# A nanobody against a DUF4314 domain-containing protein

The surface covered by this nanobody ran across several strands of its target, a DUF4314 domain-containing protein from Streptomycetaceae, and onto neighbouring loops and a short helical stretch. It was rich in acidic side chains, with an arginine and an accessible tryptophan among them.

Target sequence: MLLARVVQTCSGHPSQWDAWTADGQYLYLRYRHGEGCVERHPGPYTDTQETWDDGLSALVVEWDDGTERGVISLEDFLTASGRPALAPGASVSVGTGLGGR

Starting nanobody sequence: QVQLVESGGGLVQAGGSLRLSCAASGRTSALRAMGWFRQAPGKEREFVAAIRLVTGRTYYADSVKGRFTISRDNAKNTVYLQMNSLKPEDTAVYYCAAKNSPDDPEAEEEYVYWGQGTQVTVSS

Co-folded model of the target and the binder:
Amino acid sequence: MLLARVVQTCSGHPSQWDAWTADGQYLYLRYRHGEGCVERHPGPYTDTQETWDDGLSALVVEWDDGTERGVISLEDFLTASGRPALAPGASVSVGTGLGGR
Amino acid sequence: QVQLVESGGGLVQAGGSLRLSCAASGRTSALRAMGWFRQAPGKEREFVAAIRLVTGRTYYADSVKGRFTISRDNAKNTVYLQMNSLKPEDTAVYYCAAKNSPDDPEAEEEYVYWGQGTQVTVSS
């Protein structure tokens, strides 16, 4: 799967991004305590707490690198995840600073 | 949409062992973590142990580290709590719990599915 847009929503503890494919599939990217995950949630925009509560999230990948780190670059995150990659010409930005969840 | 059924509780002498089981059924594909909490008479419920269902990473309360082991059998959608070197202070109702979020596995408020509980009594 290829990401067309990525917005960093938290820069550490957790490191967190909102991401979308070109067709609008939302992905939730999170890294904390050496644990990373990528999740698919319904809709082009979603409230992740609501979709967790409703059981509508779907895990793409989860890993544990054996560290207690909570800071990772997007590049290292995507390499470690092994599944989503940036599309050519993907938009990558920093969001308005809502705290990590 | 997820039902949790605990088993394995009972009466045991101090220094003994028990193994708790929790079978999950229903729409379990979204579960990310399962764990155990306990409540002694007159006390607030407290975290005991948890496991990430995909990676297998485990978490323990300090009071049980080295004595309790949480594990999972993926084929059975079941988690276990092996409790060794039991003390009278371990006497409580033990609750299985599960959640869909990737957030902190020790945080009780993140768990949305709960079992009915199983009594563990450790006599001195």

Residues are numbered sequentially along each chain, without an antibody numbering scheme. All structures and binding changes described here were computed, and none was measured in the laboratory. Each round made one substitution in the working design, the best nanobody up to that point, and was judged against it.

## CDR3 at the tryptophan and CDR2 on the strands

In round 1, introducing N100G into CDR3 was predicted to lower binding sharply. The binder's N100 had rested against target W52 and hydrogen-bonded to its backbone, whereas glycine only grazed target W52 and E39. New contacts elsewhere, including a salt bridge from binder R52 to target E62, evidently did not make up for the missing side chain. The starting sequence remained the working design.

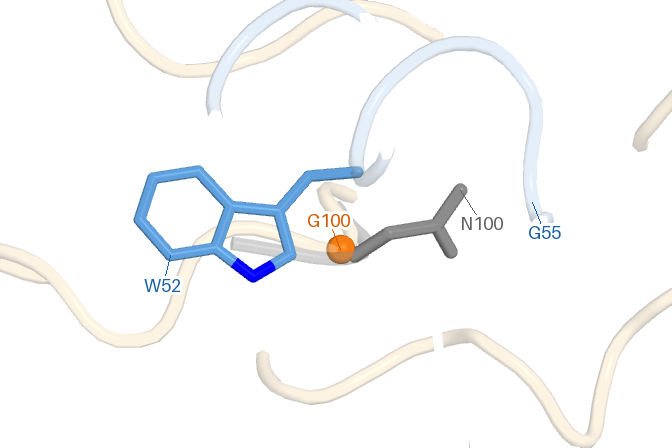
N100G beside target W52 and G55, with the old side chain in gray, the new residue in orange and the target's residues in blue. Only one of the repeated predictions is pictured each time, with dashes for its possible hydrogen bonds; the text follows the consensus of the predictions, so the two can differ.

Round 2 made T55V in CDR2, which weakened the predicted affinity and was dropped. Valine lay against target E62, W63 and D64, just as threonine had, so the contacts did not explain the loss. The two side chains are similar in shape, and threonine's hydroxyl may simply have suited the acidic surroundings better than a methyl group.

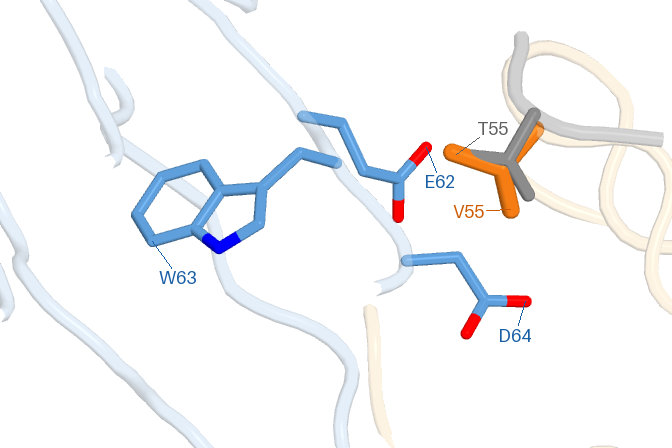
T55V with target E62, W63 and D64.

Modelling D103E in round 3 suggested essentially unchanged binding. This CDR3 aspartate formed a salt bridge with target R30. The longer glutamate preserved it, added a hydrogen bond to target Y28 and reached target W52. The extra contacts brought no clear benefit, and the working design kept D103.

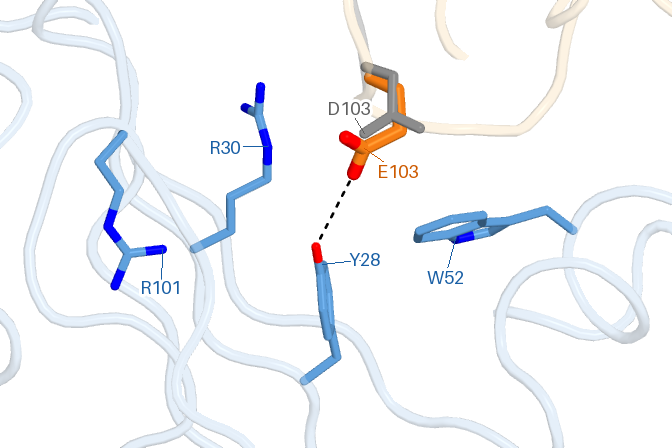
D103E with target Y28, R30, W52 and R101.

Round 4 turned to N100Q, which greatly reduced predicted binding and was set aside. Glutamine still touched target W52 but lost the hydrogen bond to its backbone. Since glutamine carries the same amide as asparagine, one methylene farther out, the result suggested that the exact placement of that group mattered.

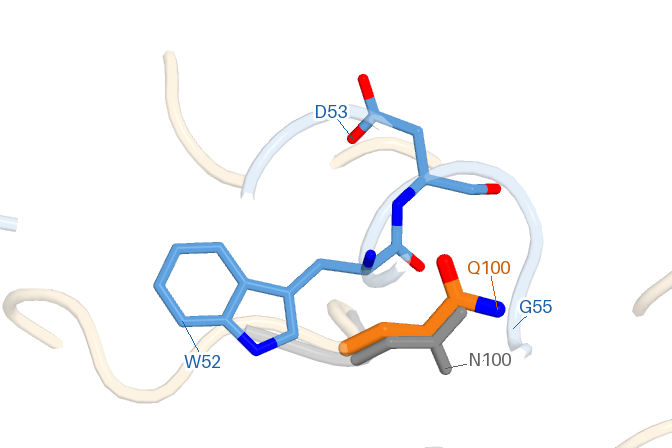
N100Q with target W52, D53 and G55.

## CDR2 among the carboxylates and the CDR1 edge

R57Y, applied in round 5, yielded a far looser binder in the prediction and was rejected. In CDR2, R57 had formed salt bridges with target E35, D64 and E68 and a hydrogen bond to the backbone of target H33. The tyrosine variant could not be placed on the target with confidence, so its contacts were unknown. A neutral ring was probably a poor substitute for a positive group amid so much negative charge.

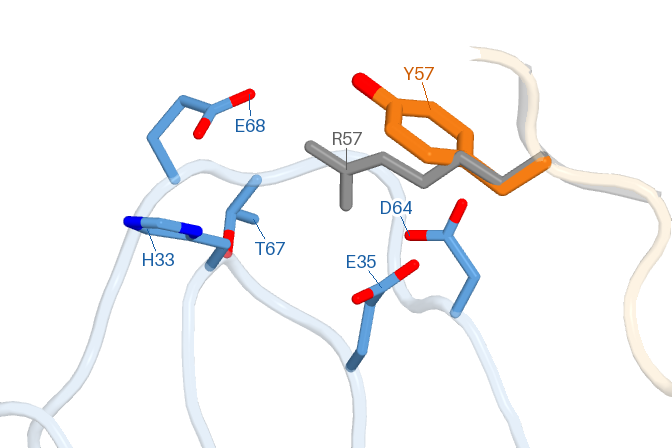
R57Y, laid onto the earlier design's pose, with target H33, E35, D64, T67 and E68.

Introducing A30G into CDR1 in round 6 was expected to lower binding. The binder's alanine had sat against target G55, and glycine kept no stable contact. A target glycine leaves its backbone open to close approach, so even a methyl group can be useful there. Added loop flexibility may also have contributed to the loss, and A30 was retained.

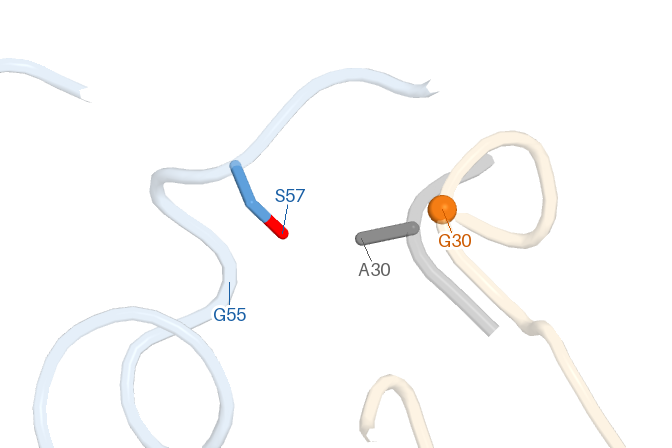
A30G with target G55 and S57.

Round 7 made R57N, which severely weakened the computed affinity. No reliable pose emerged to replace arginine's network with target H33, E35, D64 and E68. Asparagine can donate hydrogen bonds, but it is short and uncharged. Taken with the tyrosine result, this suggested that the site needed reach and positive charge, and R57 stayed.

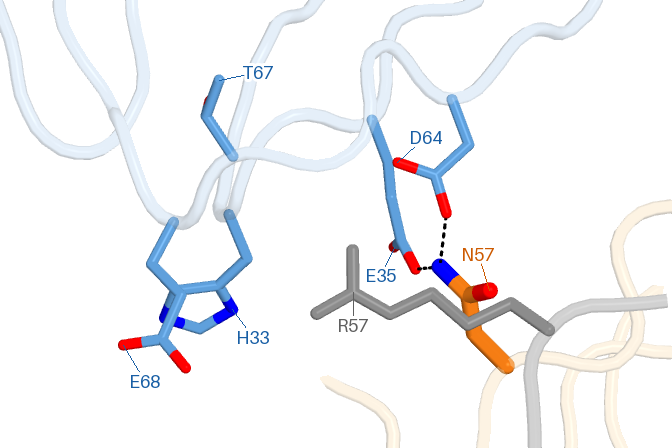
R57N with target H33, E35, D64, T67 and E68.

## Along CDR3 and across to the acidic strands

Assessing S101I in round 8 suggested about the same binding as before. Both serine and isoleucine at this CDR3 position leaned on target W52. Elsewhere, binder R27 gained a hydrogen bond to the backbone of target D54 and binder R52 bridged to target E62, while binder P102 lost its packing against target R30. The position seemed to tolerate a larger, nonpolar side chain without rewarding it, and serine was kept.

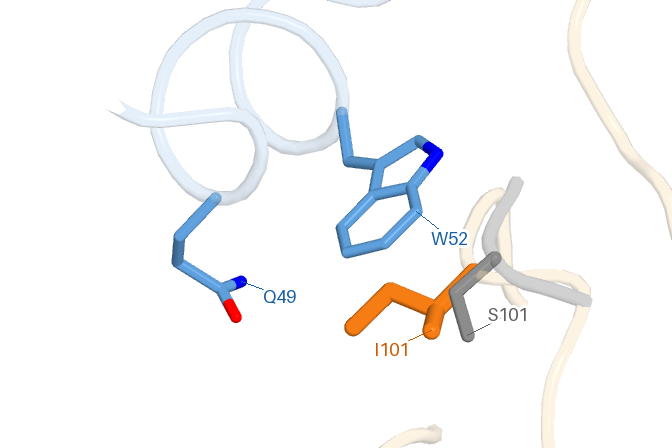
S101I with target Q49 and W52.

Round 9 turned to E106R in CDR3, which helped predicted binding. The glutamate had made no lasting contact, and the arginine only brushed target H33, while binder R57 lost its salt bridge to target E35. Direct contacts therefore did not account for the gain. One plausible reason was that exchanging a negative charge for a positive one suited the acidic surface at longer range. E106R entered the working design.

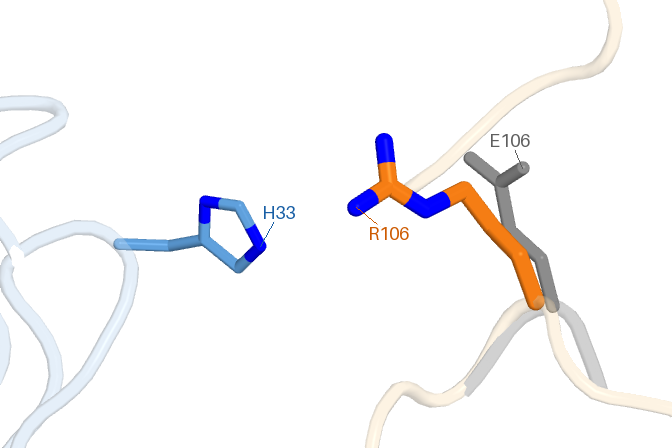
E106R with target H33.

R52L, applied to this new working design in round 10, gave a much looser modelled binder and was discarded. In CDR2, the binder's R52 had lain against target E35 and formed a salt bridge with it. With leucine, the position of the nanobody became uncertain. A hydrocarbon side chain cannot pair with a carboxylate, which probably made it a poor neighbour for target E35.

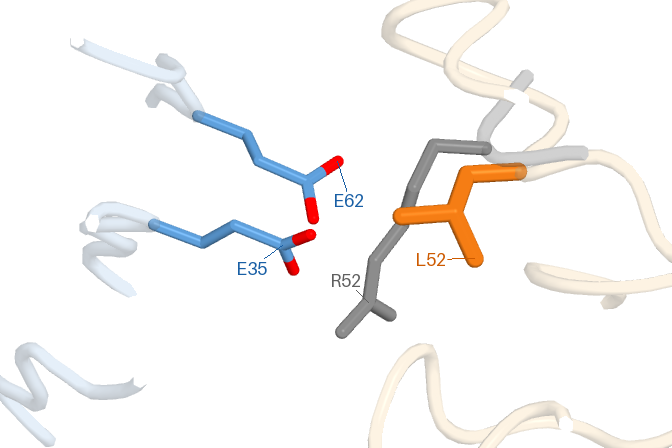
R52L with target E35 and E62.

In round 11, introducing D104H into CDR3 was predicted to lower binding greatly. The aspartate had no persistent contact with the target, yet the histidine variant gave no dependable pose. The contacts offered no explanation. D104 may have supported the shape of the loop, or the larger ring may have been hard to accommodate. The working design kept the aspartate.

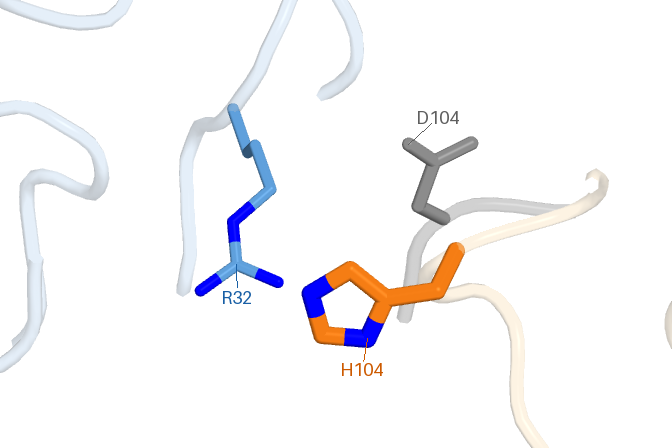
D104H with target R32.

## CDR3 against the helical stretch

Round 12 made V112I, late in CDR3, which improved the predicted affinity. Valine had scarcely reached target D53, whereas isoleucine settled against it. Isoleucine keeps valine's branching and adds one carbon, probably just enough to close a small gap. Even a charged residue such as D53 offers carbon and backbone atoms for packing. V112I joined E106R in the working design.

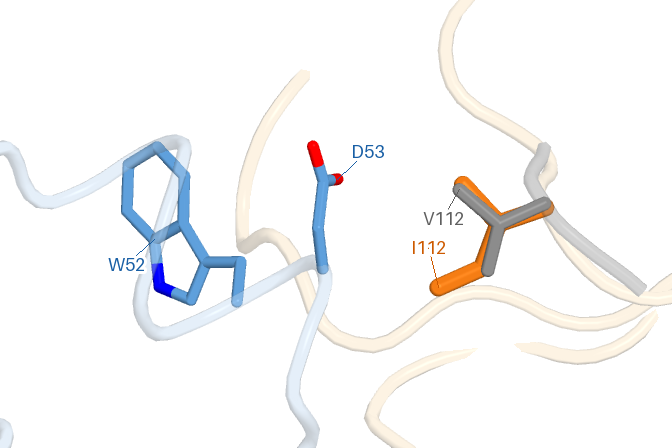
V112I with target W52 and D53.

Evaluating N100K in round 13 pointed to much poorer predicted binding. Asparagine had still been packing against target W52 and bonding to its backbone, and the lysine variant had no trustworthy pose. Positive charge was thus not welcome everywhere on this acidic target. Glycine, glutamine and lysine all seemed unable to reproduce the fit of a short amide, and N100 was retained.

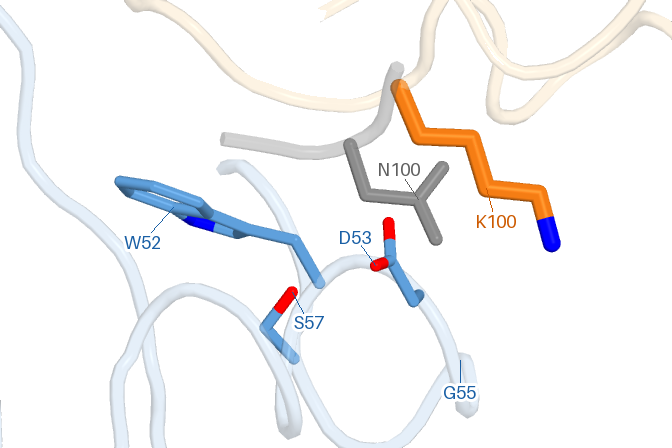
N100K with target W52, D53, G55 and S57.

Round 14 turned to D103Y, which strengthened binding in the model. The aspartate had formed a salt bridge with target R30 and, in this design, also touched target R101. Tyrosine gave up the bridge and packed against target R30, W52 and R101, while binder R52 lost its packing on target E35. An aromatic ring can lie well against both arginine and tryptophan, and this apparently outweighed the ion pair that glutamate had preserved in round 3. Removing a negative charge may also have helped. D103Y was carried forward with E106R and V112I.

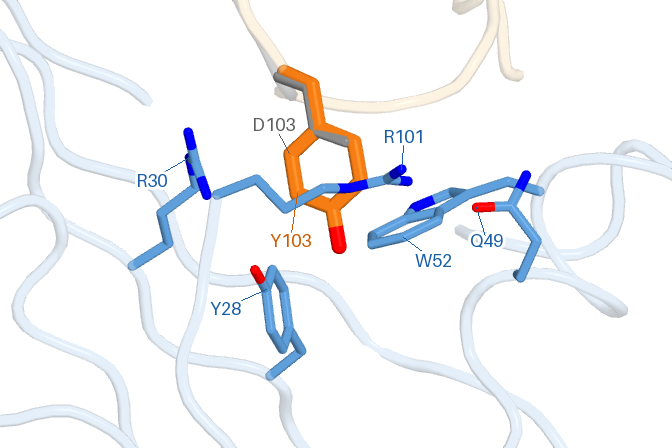
D103Y with target Y28, R30, Q49, W52 and R101.

## Contacts across the CDR loops

Y59P, applied in CDR2 in round 15, yielded a far weaker predicted binder. The binder's Y59 had hydrogen-bonded to target E35, and proline made no steady contact at all. Binder R52 regained its packing on target E35 without rescuing the variant. Proline lacks tyrosine's hydroxyl and may also distort the backbone, so this round could not separate the two effects. Y59 stayed.

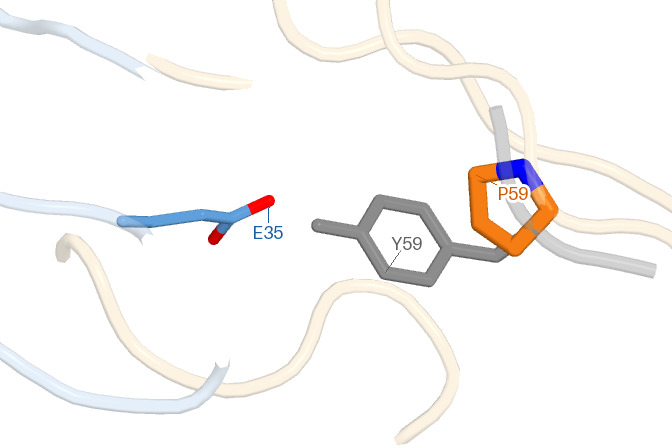
Y59P with target E35.

Introducing P102G into CDR3 in round 16 was expected to lower binding. Proline had nestled against target R30, C37 and W52, whereas glycine made only a backbone hydrogen bond to target R30, and the nanobody shifted. Binder R27 gained contacts with target D53, but binder R32 came close to the like-charged target R30. In addition, binder A30 left target G55, binder S101 left target W52, and binder N100 lost its hydrogen bond. The proline ring probably both filled space and held the loop in register, and it was kept.

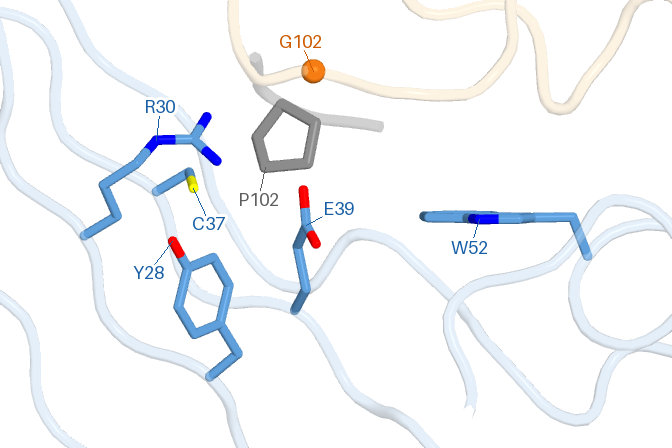
P102G with target Y28, R30, C37, E39 and W52.

Round 17 made R27N in CDR1, which left the computed affinity about as it was. Arginine had only skimmed target D54, G55 and L56, and asparagine skimmed target G55 alone. Such a peripheral position apparently depended little on length or charge. The substitution was not adopted.

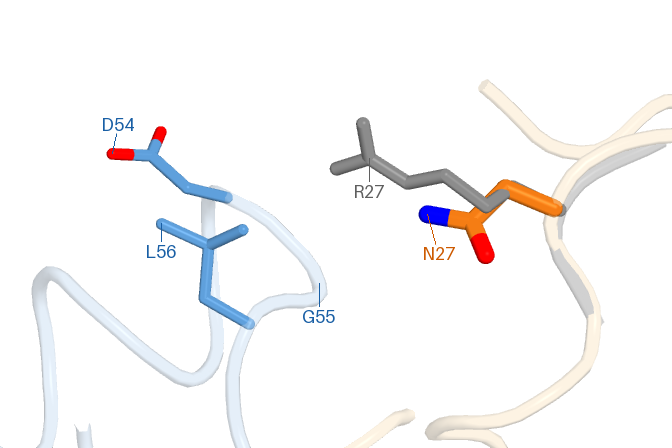
R27N with target D54, G55 and L56.

Modelling Y59L in round 18 suggested far poorer binding, and the working design was unchanged. Leucine could not supply tyrosine's hydrogen bond to target E35, and the complex was no longer confidently placed. Because leucine is much easier on a backbone than proline, the two results together pointed to the tyrosine side chain itself, probably its hydroxyl and the ring that positioned it.

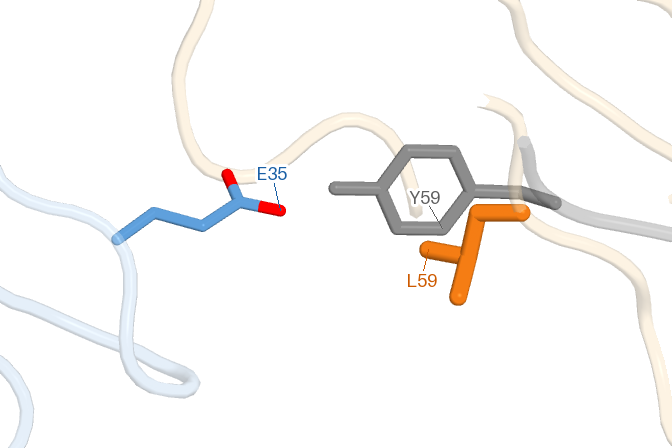
Y59L with target E35.

## The complete interface

The best design carried E106R, V112I and D103Y, all in CDR3. It was predicted to bind far better than the starting nanobody, and its interface was modelled with confidence.

Final nanobody sequence: QVQLVESGGGLVQAGGSLRLSCAASGRTSALRAMGWFRQAPGKEREFVAAIRLVTGRTYYADSVKGRFTISRDNAKNTVYLQMNSLKPEDTAVYYCAAKNSPYDPRAEEEYIYWGQGTQVTVSS

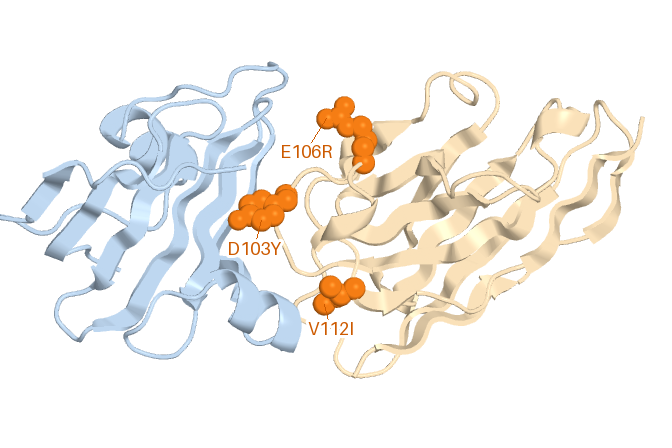
The whole final complex, with the target in pale blue, the binder in pale orange and the side chains that differ from the start as orange spheres.

## What the target favored

On the acidic strands, the predictions favored long, positive side chains and a well-placed hydroxyl. In the final model, binder R52 paired with target E35 and E62, binder R57 paired with target D64 and E68, and binder Y59 hydrogen-bonded to target E35. Threonine was preferred to valine at binder position 55. Binder R32 bridged to target E39 and E62, binder E110 bridged to target R101, and binder V54 lay against target L59 and E62, although these positions were never varied.

Around target W52 and R30, the predictions favored close fit: asparagine at binder position 100 to reach the backbone, proline at 102 to fill space and probably steady the loop, and tyrosine at 103 to lie against the tryptophan and arginines. Toward the edges, they favored the binder's A30 against target G55, its I112 against target D53, and arginine over glutamate at position 106. Binder positions 27 and 101 tolerated the alternatives tried.

The changes to avoid, on these predictions, were uncharged replacements for the binder's R52 or R57, loss of its Y59 side chain, a longer residue at 100, and glycine at 30, 100 or 102. Histidine in place of binder D104 was also strongly disfavored, so a residue with no steady target contact could not be assumed free to change.